# A minibinder for a Micromonospora PH domain-containing protein

Our target was the low molecular weight protein antigen 6 PH domain-containing protein from Micromonospora.

Target sequence, possibly a single domain: MHSVVSRVFVDDIGINLVYVAGTALYRWPEIANVSVQAWLLPPENQRFVELDISHVSGEFVTASELFEGFFETVAAVAAQAGARLPDLSTLDPSDGAVQIYP

Starting binder sequence: NKVDVEKTKKLAREYKEILEELEEILKSLPPSEEVEELIQLAKKTYDIADVVLEMLDSGKYDDKQIRRLVQIITVLTGKIINRIEEIIENL

The two are predicted to dock like this:
């Protein structure tokens, strides 16, 4: 059985996602919004952070902090926009979605 | 991005079956701290799949909530499989 990897990373072209079903590329000019958000995973309500990518077409995707490269990607996306990186360790569900790009 | 309820229920039930099999495989391996942690992770992932089924049955959910949980199930199940394969290769 081959290795199963969920991964997200940034390059000059945009944000790349790799998952079981294949790969996706969200090109910088076509990204309407990237946000980070904390939420509670049932049933124990463990805190998780996710990255939400909205495409100009109105479609969107989510990558959880369990994706390889998640934290590096959040930092790189914020840097792409010249934005300050939010403190993901203290992000709370009550903070809602925090935009980091554009 | 609308959830297909019947397809998602089928998928969650399939993951539960997979996770039961993975737990049995883990219990057949030489005991270790890593094997025990993987057993607990399989149990947790199974419970998350049950939450998905309960939410879909009740009709009280939004599509993003379901997609988050399904994604977590998929990622965690994959991690368990990868670690089992690595353990077996090193026996």
């Amino acid at each position: 059985m081959h290795s199963v990897v969920s991964r997200v990373f940034v390059d000059d072209i945009g944000i790349n996602l790799v998952y079981v079903a294949g790969t996706a590329l969200y090109r910088w000019p076509e990204i309407a919004n990237v946000s980070v958000q904390a939420w509670l995973l049932p049933p124990e309500n463990q805190r998780f952070v996710e990255l939400d990518i909205s495409h100009v077409s109105g479609e969107f995707v989510t990558a959880s902090e369990l994706f390889e490269g998640f934290f590096e990607t959040v930092a790189a996306v914020a840097a792409q926009a010249g934005a300050r990186l939010p403190d993901l360790s203290t992000l709370d569900p009550s903070d809602g979605a925090v935009q980091i790009y554009p | 991005n609308k959830v297909d309820v019947e397809k998602t229920k089928k998928l969650a039930r399939e993951y539960k079956e997979i996770l039961e099999e993975l737990e049995e495989i883990l219990k057949s391996l030489p005991p270790s701290e890593e094997v025990e942690e993987l057993i607990q992770l399989a149990k947790k992932t199974y419970d998350i799949a049950d939450v998905v089924l309960e939410m879909l049955d009740s009709g009280k959910y939004d599509d993003k909530q379901i997609r988050r949980l399904v994604q977590i199930i998929t990622v965690l199940t994959g991690k368990i499989i990868n670690r089992i394969e690595e353990i077996i290769e090193n026996l």

All the structures and effects here came from computation, and none from experiment.

## The nonpolar patch around target Leu41 and Leu66

The first trial paired p.Ile48Leu, in the binder's second helix, with p.Val75Thr, in its third. Ile48 had rested against target Leu41, and Val75 against target Leu66 and Phe67. With both mutations applied, predicted binding was reduced, so the starting design remained the parent sequence, the best so far and the basis for the next trial. Leu48 still met target Leu41, but Thr75 lost target Phe67. A hydroxyl may have suited this nonpolar spot poorly, though we could not separate the two mutations.

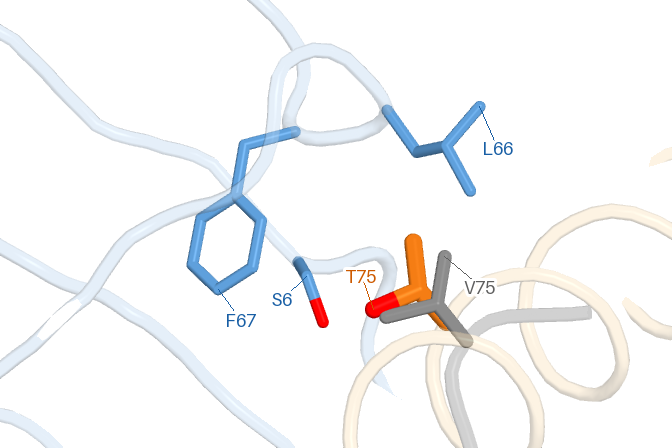
Here is p.Val75Thr beside target Ser6, Leu66 and Phe67, with the old side chain gray, the new one orange and the target's residues blue. Each close-up shows one of several predicted models, with close polar atoms joined by dashes; the description keeps to bonds found in a majority of the models.

The second trial, p.Val75Ile, changed that same valine beside target Leu66 and Phe67. The computed verdict was favorable, and this became the parent sequence. Ile75 kept both partners and also reached target Ser6. The extra carbon perhaps improved the fit in this background while keeping the position nonpolar.

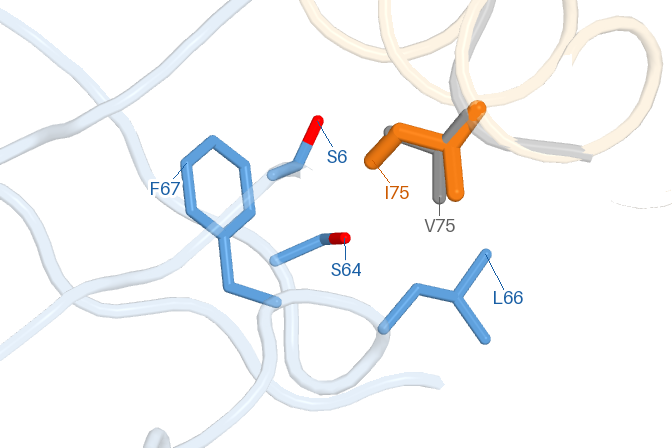
The mutation p.Val75Ile is shown with target Ser6, Ser64, Leu66 and Phe67.

Next came p.Ile72Phe with p.Ile75Leu. Binder Ile72 had nestled among target Trp39, Leu41, Phe48 and Leu66, and Ile75 against target Ser6, Leu66 and Phe67. The predicted affinity trailed far behind that of the parent sequence. Phe72 kept its neighbors and added target Ser64, while Leu75 lost target Ser6. The rigid ring may have been too bulky, although this trial alone could not assign blame.

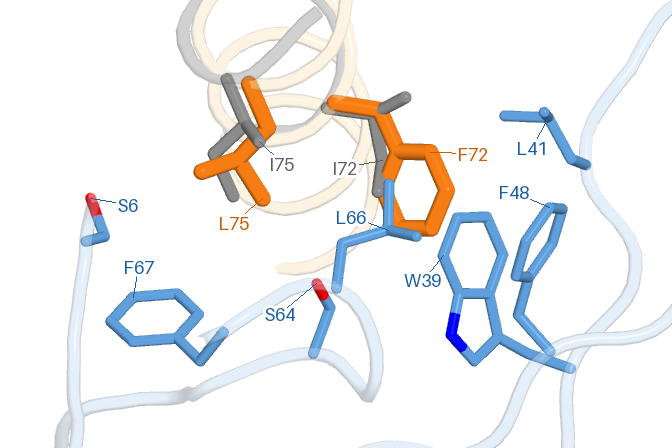
Both p.Ile72Phe and p.Ile75Leu appear among target Ser6, Trp39, Leu41, Phe48, Leu66 and Phe67.

## The strand surface around target Trp39 and Glu50

The mutation p.Arg68Tyr replaced a third-helix arginine that lay against target Trp39 and formed a salt bridge with target Glu50. With it applied, binding was expected to be greatly reduced. The variant could not be placed reliably on the target, so we had no new contacts to read. Tyrosine offered a flat surface, but presumably could not replace the positive charge.

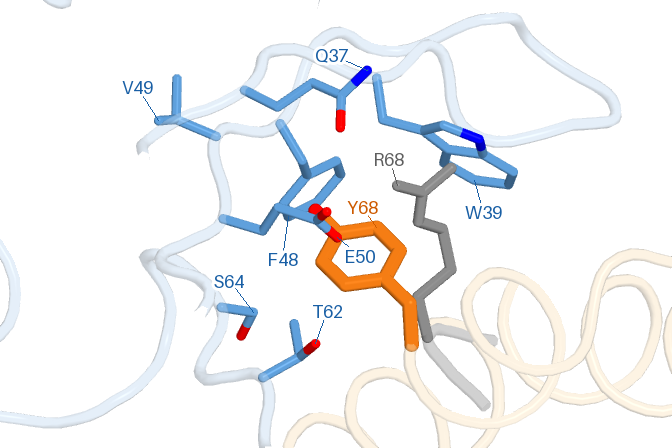
This view places p.Arg68Tyr near target Gln37, Trp39, Phe48 and Glu50.

The following trial combined p.Ile72Gln and p.Asn82Glu. Binder Ile72 had occupied the nonpolar cluster around target Trp39 and Leu66, whereas Asn82, farther along the helix, only grazed the target's N-terminus. The modelled verdict on binding was strongly unfavorable, and no trustworthy arrangement emerged. Burying a polar amide among greasy side chains was a plausible cost, but the new glutamate may also have contributed.

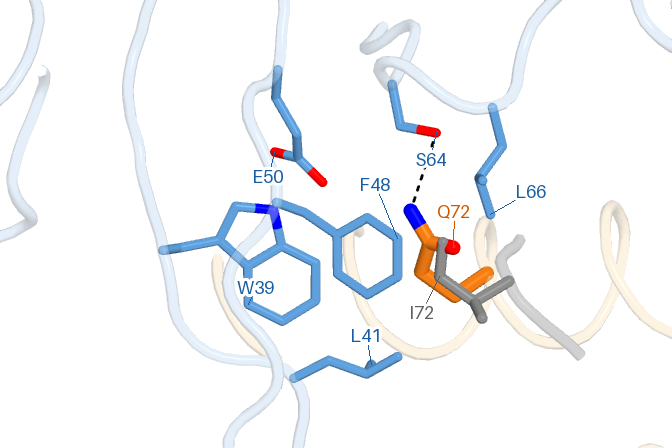
Target Trp39, Leu41, Phe48 and Leu66 are drawn around p.Ile72Gln.

## The contacts along target Trp39, Leu41 and Leu66

Then came p.Ile48Val with p.Leu76Tyr, at binder positions that had touched target Leu41 and Leu66, respectively. The predicted affinity exceeded that of the parent sequence, and both mutations were carried forward. Val48 and Tyr76 met the same partners as before, so the contacts did not explain the gain, and neither mutation could take the credit alone.

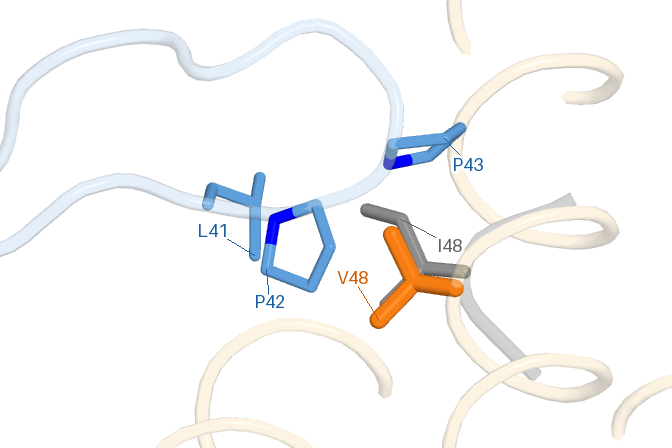
The mutation p.Ile48Val is shown beside target Leu41, Pro42 and Pro43.

The next trial, p.Arg68Glu, reversed the charge of the binder residue touching target Trp39 and Glu50. With this mutation applied, computed binding fell sharply. There was no dependable model of the complex, but the likely trouble was an acid facing target Glu50 where a salt bridge had been.

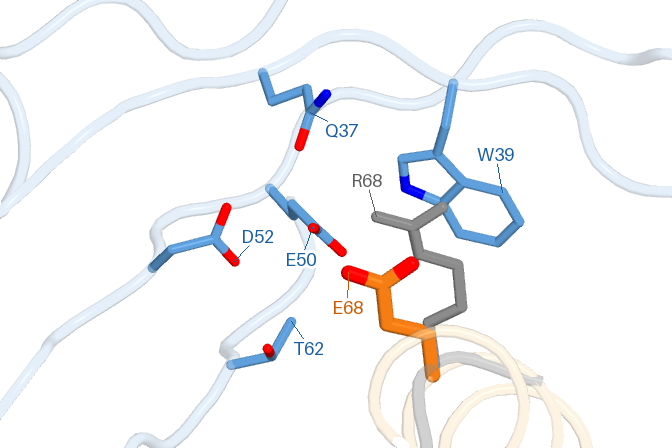
Here p.Arg68Glu is laid onto the earlier design's pose, near target Gln37, Trp39, Glu50 and Asp52.

One position along, p.Leu69Met replaced a leucine that leaned on target Trp39 and Pro42. The predicted verdict was favorable, and Met69 joined the parent sequence. It held both contacts and extended to target Leu41. Nearby, binder Gln65 now lay against target Trp39 and hydrogen-bonded to the backbone of target Leu40. Methionine, longer and unbranched, probably followed this surface more closely.

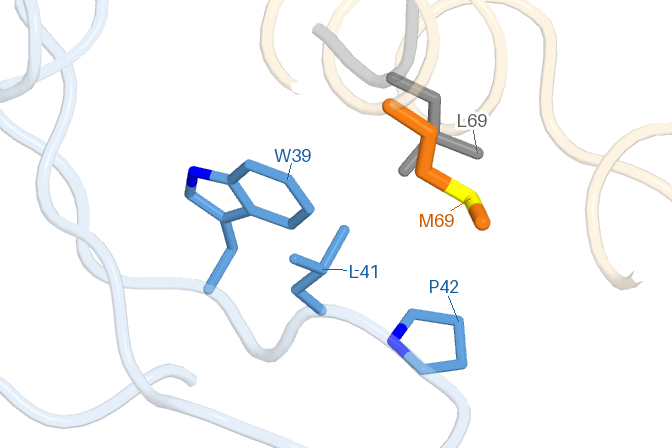
Target Trp39, Leu41 and Pro42 are drawn with p.Leu69Met.

## The target's N-terminal segment and neighboring loop

The mutation p.Asn82Val removed a binder amide that, in this parent sequence, hydrogen-bonded to the backbone of target Ser3. The expected affinity roughly equaled that of the parent sequence, which was kept. Val82 only brushed target Val4, suggesting that the hydrogen bond had been worth little, as is common where water competes at an interface's edge.

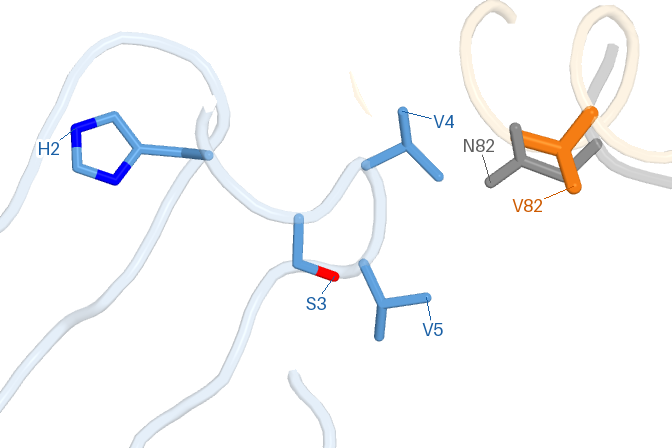
This view shows p.Asn82Val alongside target His2, Ser3, Val4 and Val5.

Now p.Ile75Leu came alone, replacing the isoleucine against target Ser6, Leu66 and Phe67. With it applied, predicted binding was about maintained, and Ile75 stayed. Leu75 kept target Leu66 and Phe67 but lost Ser6, so that contact seemed dispensable here. This also pointed toward Phe72 as the trouble in the earlier pairing, although the background had since changed.

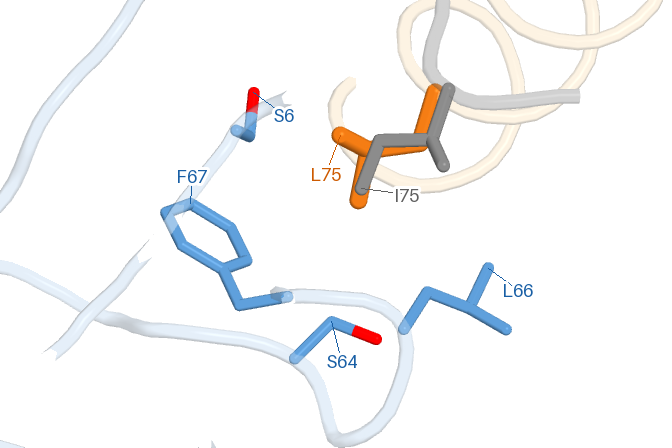
The mutation p.Ile75Leu appears with target Ser6, Ser64, Leu66 and Phe67.

## The salt bridges at target Glu50

In the next trial, p.Arg68Ala cut the side chain spanning target Trp39 and Glu50 down to a methyl group. The computed verdict was strongly unfavorable. Ala68 scarcely reached target Glu50 and Thr62, and binder Lys64 lost its hydrogen bond to target Gln37 and its salt bridge to target Glu50. Since alanine added neither bulk nor repulsion, the arginine itself appeared to matter.

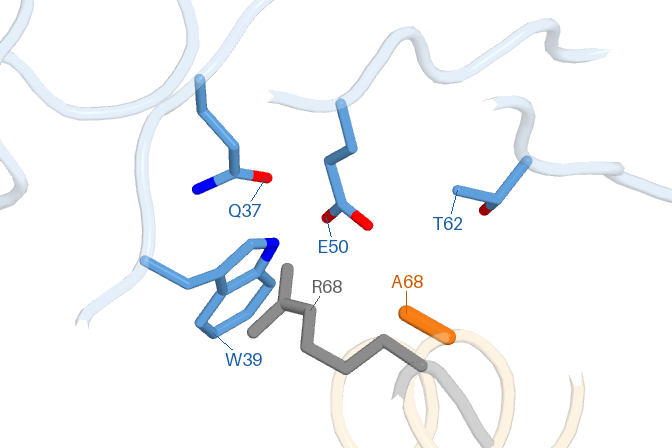
Target Gln37, Trp39, Glu50 and Thr62 are drawn around p.Arg68Ala.

Another trial joined p.Val51Met to p.Arg68Glu. Binder Val51, in the second helix, had sat against target Pro42 and Pro43, and Arg68 against target Trp39 and Glu50. The modelled affinity fell far short of that of the parent sequence, and the binder's placement was uncertain. The charge reversal had done similar harm alone, so we learned little about Met51.

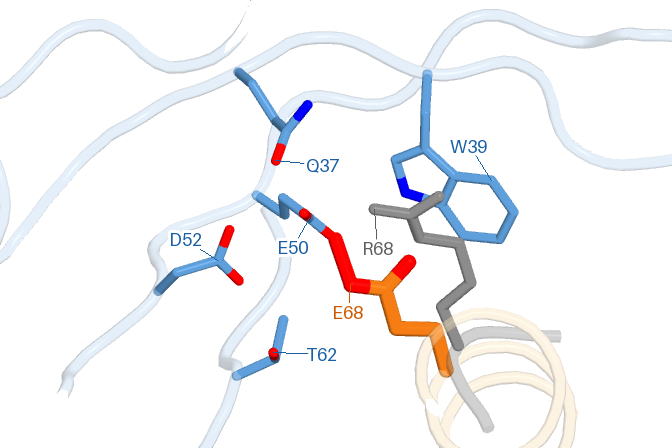
Of this pair, p.Arg68Glu is shown, with target Gln37, Trp39, Glu50 and Asp52.

Then p.Arg68Pro replaced the same partner of target Trp39 and Glu50. With proline in place, predicted binding was greatly reduced. Pro68 still touched target Trp39, but the salt bridge was gone, and binder Lys64 again lost target Gln37 and Glu50. Proline may also have strained the helix, yet what every replacement here shared was the loss of a long, positive side chain.

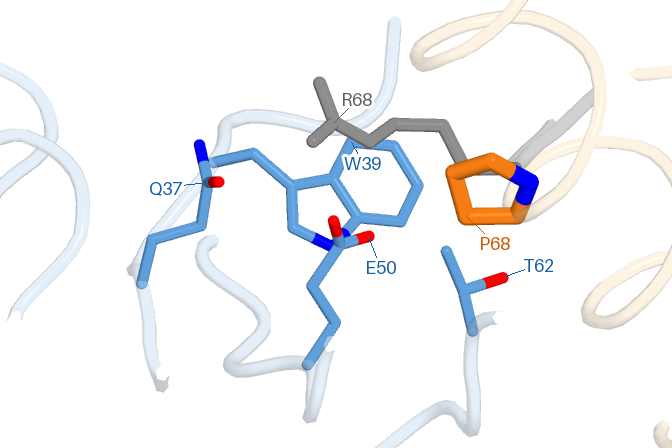
This view places p.Arg68Pro near target Gln37, Trp39, Glu50 and Thr62.

## The third helix against target Leu66

The mutation p.Tyr76Leu returned the tyrosine resting on target Leu66 to its starting identity. The predicted verdict was about neutral, and Tyr76 was retained. Leu76 also met target Leu66, so the ring seemed unnecessary. That hinted at a role for binder Val48 in the earlier gain, without establishing one.

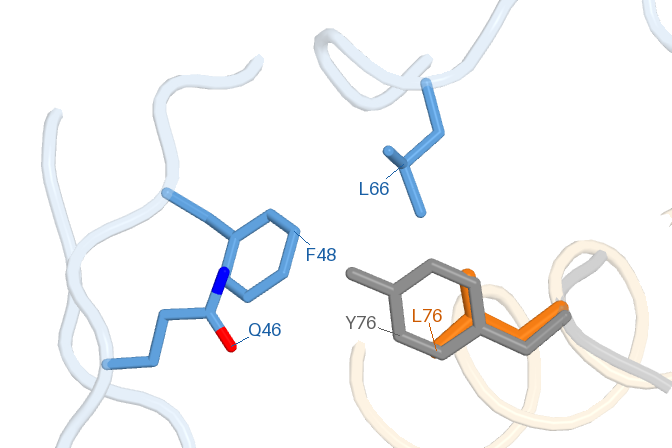
The mutation p.Tyr76Leu appears beside target Gln46, Phe48 and Leu66.

Next, p.Ile72Val and p.Ile75Val shortened two binder isoleucines, the first touching target Trp39, Leu41, Phe48 and Leu66, the second target Ser6, Leu66 and Phe67. The computed affinity approximately matched that of the parent sequence, which stood. Val72 gave up target Leu41 and Phe48, and Val75 gave up target Ser6. The contacts did not explain this tolerance; isoleucine's earlier advantage at position 75 may have depended on the surrounding sequence.

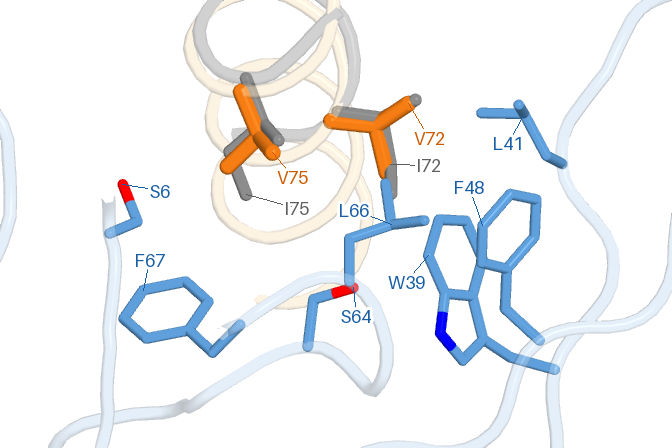
Both p.Ile72Val and p.Ile75Val are shown among target Ser6, Trp39, Leu41, Phe48, Leu66 and Phe67.

On its own, p.Ile72Val trimmed the isoleucine amid target Trp39, Leu41, Phe48 and Leu66. With it applied, binding was expected to stay about the same, and Ile72 was kept. Val72 retained target Trp39 and Leu66, which apparently provided enough nonpolar contact.

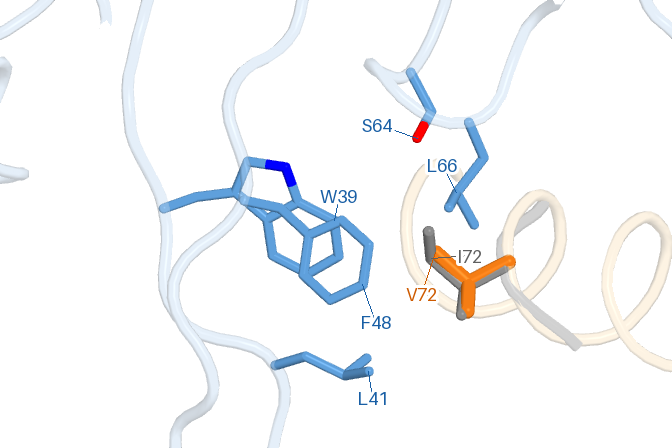
Target Trp39, Leu41, Phe48, Ser64 and Leu66 are drawn around p.Ile72Val.

## The whole interface

The best design overall carried p.Ile48Val, p.Leu69Met, p.Val75Ile and p.Leu76Tyr. Its predicted binding was far better than that of the starting design, and its interface was modelled with confidence.

Final binder sequence: NKVDVEKTKKLAREYKEILEELEEILKSLPPSEEVEELIQLAKKTYDVADVVLEMLDSGKYDDKQIRRMVQIITIYTGKIINRIEEIIENL

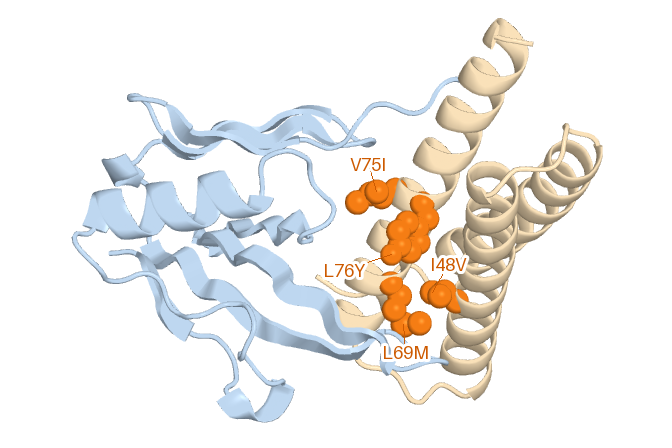
The whole final complex shows the target in pale blue and the binder in pale orange, with side chains that differ from the start as orange spheres.

So what did this target want? The predictions favored an interface carried mainly by the binder's third helix. Their clearest preference was for binder Arg68, lying on target Trp39 and pairing with target Glu50, with binder Lys64 nearby engaging target Glu50 and Asp52. Binder Gln71 hydrogen-bonded to the target's backbone, though it was never varied.

Beside those charges, they favored nonpolar side chains on the binder: methionine over leucine at 69, isoleucine or valine at 72, and isoleucine at 75, where leucine or valine also served in later backgrounds. Position 76 accepted tyrosine or leucine, and 82 asparagine or valine, while valines at 48 and 51 covered target Leu41 through Pro43.

Above all, the predictions argued against replacing binder Arg68, whether with tyrosine, glutamate, alanine or proline. More tentatively, because these mutations came in pairs, they argued against an aromatic ring at binder position 72 and against polar side chains at 72 or 75.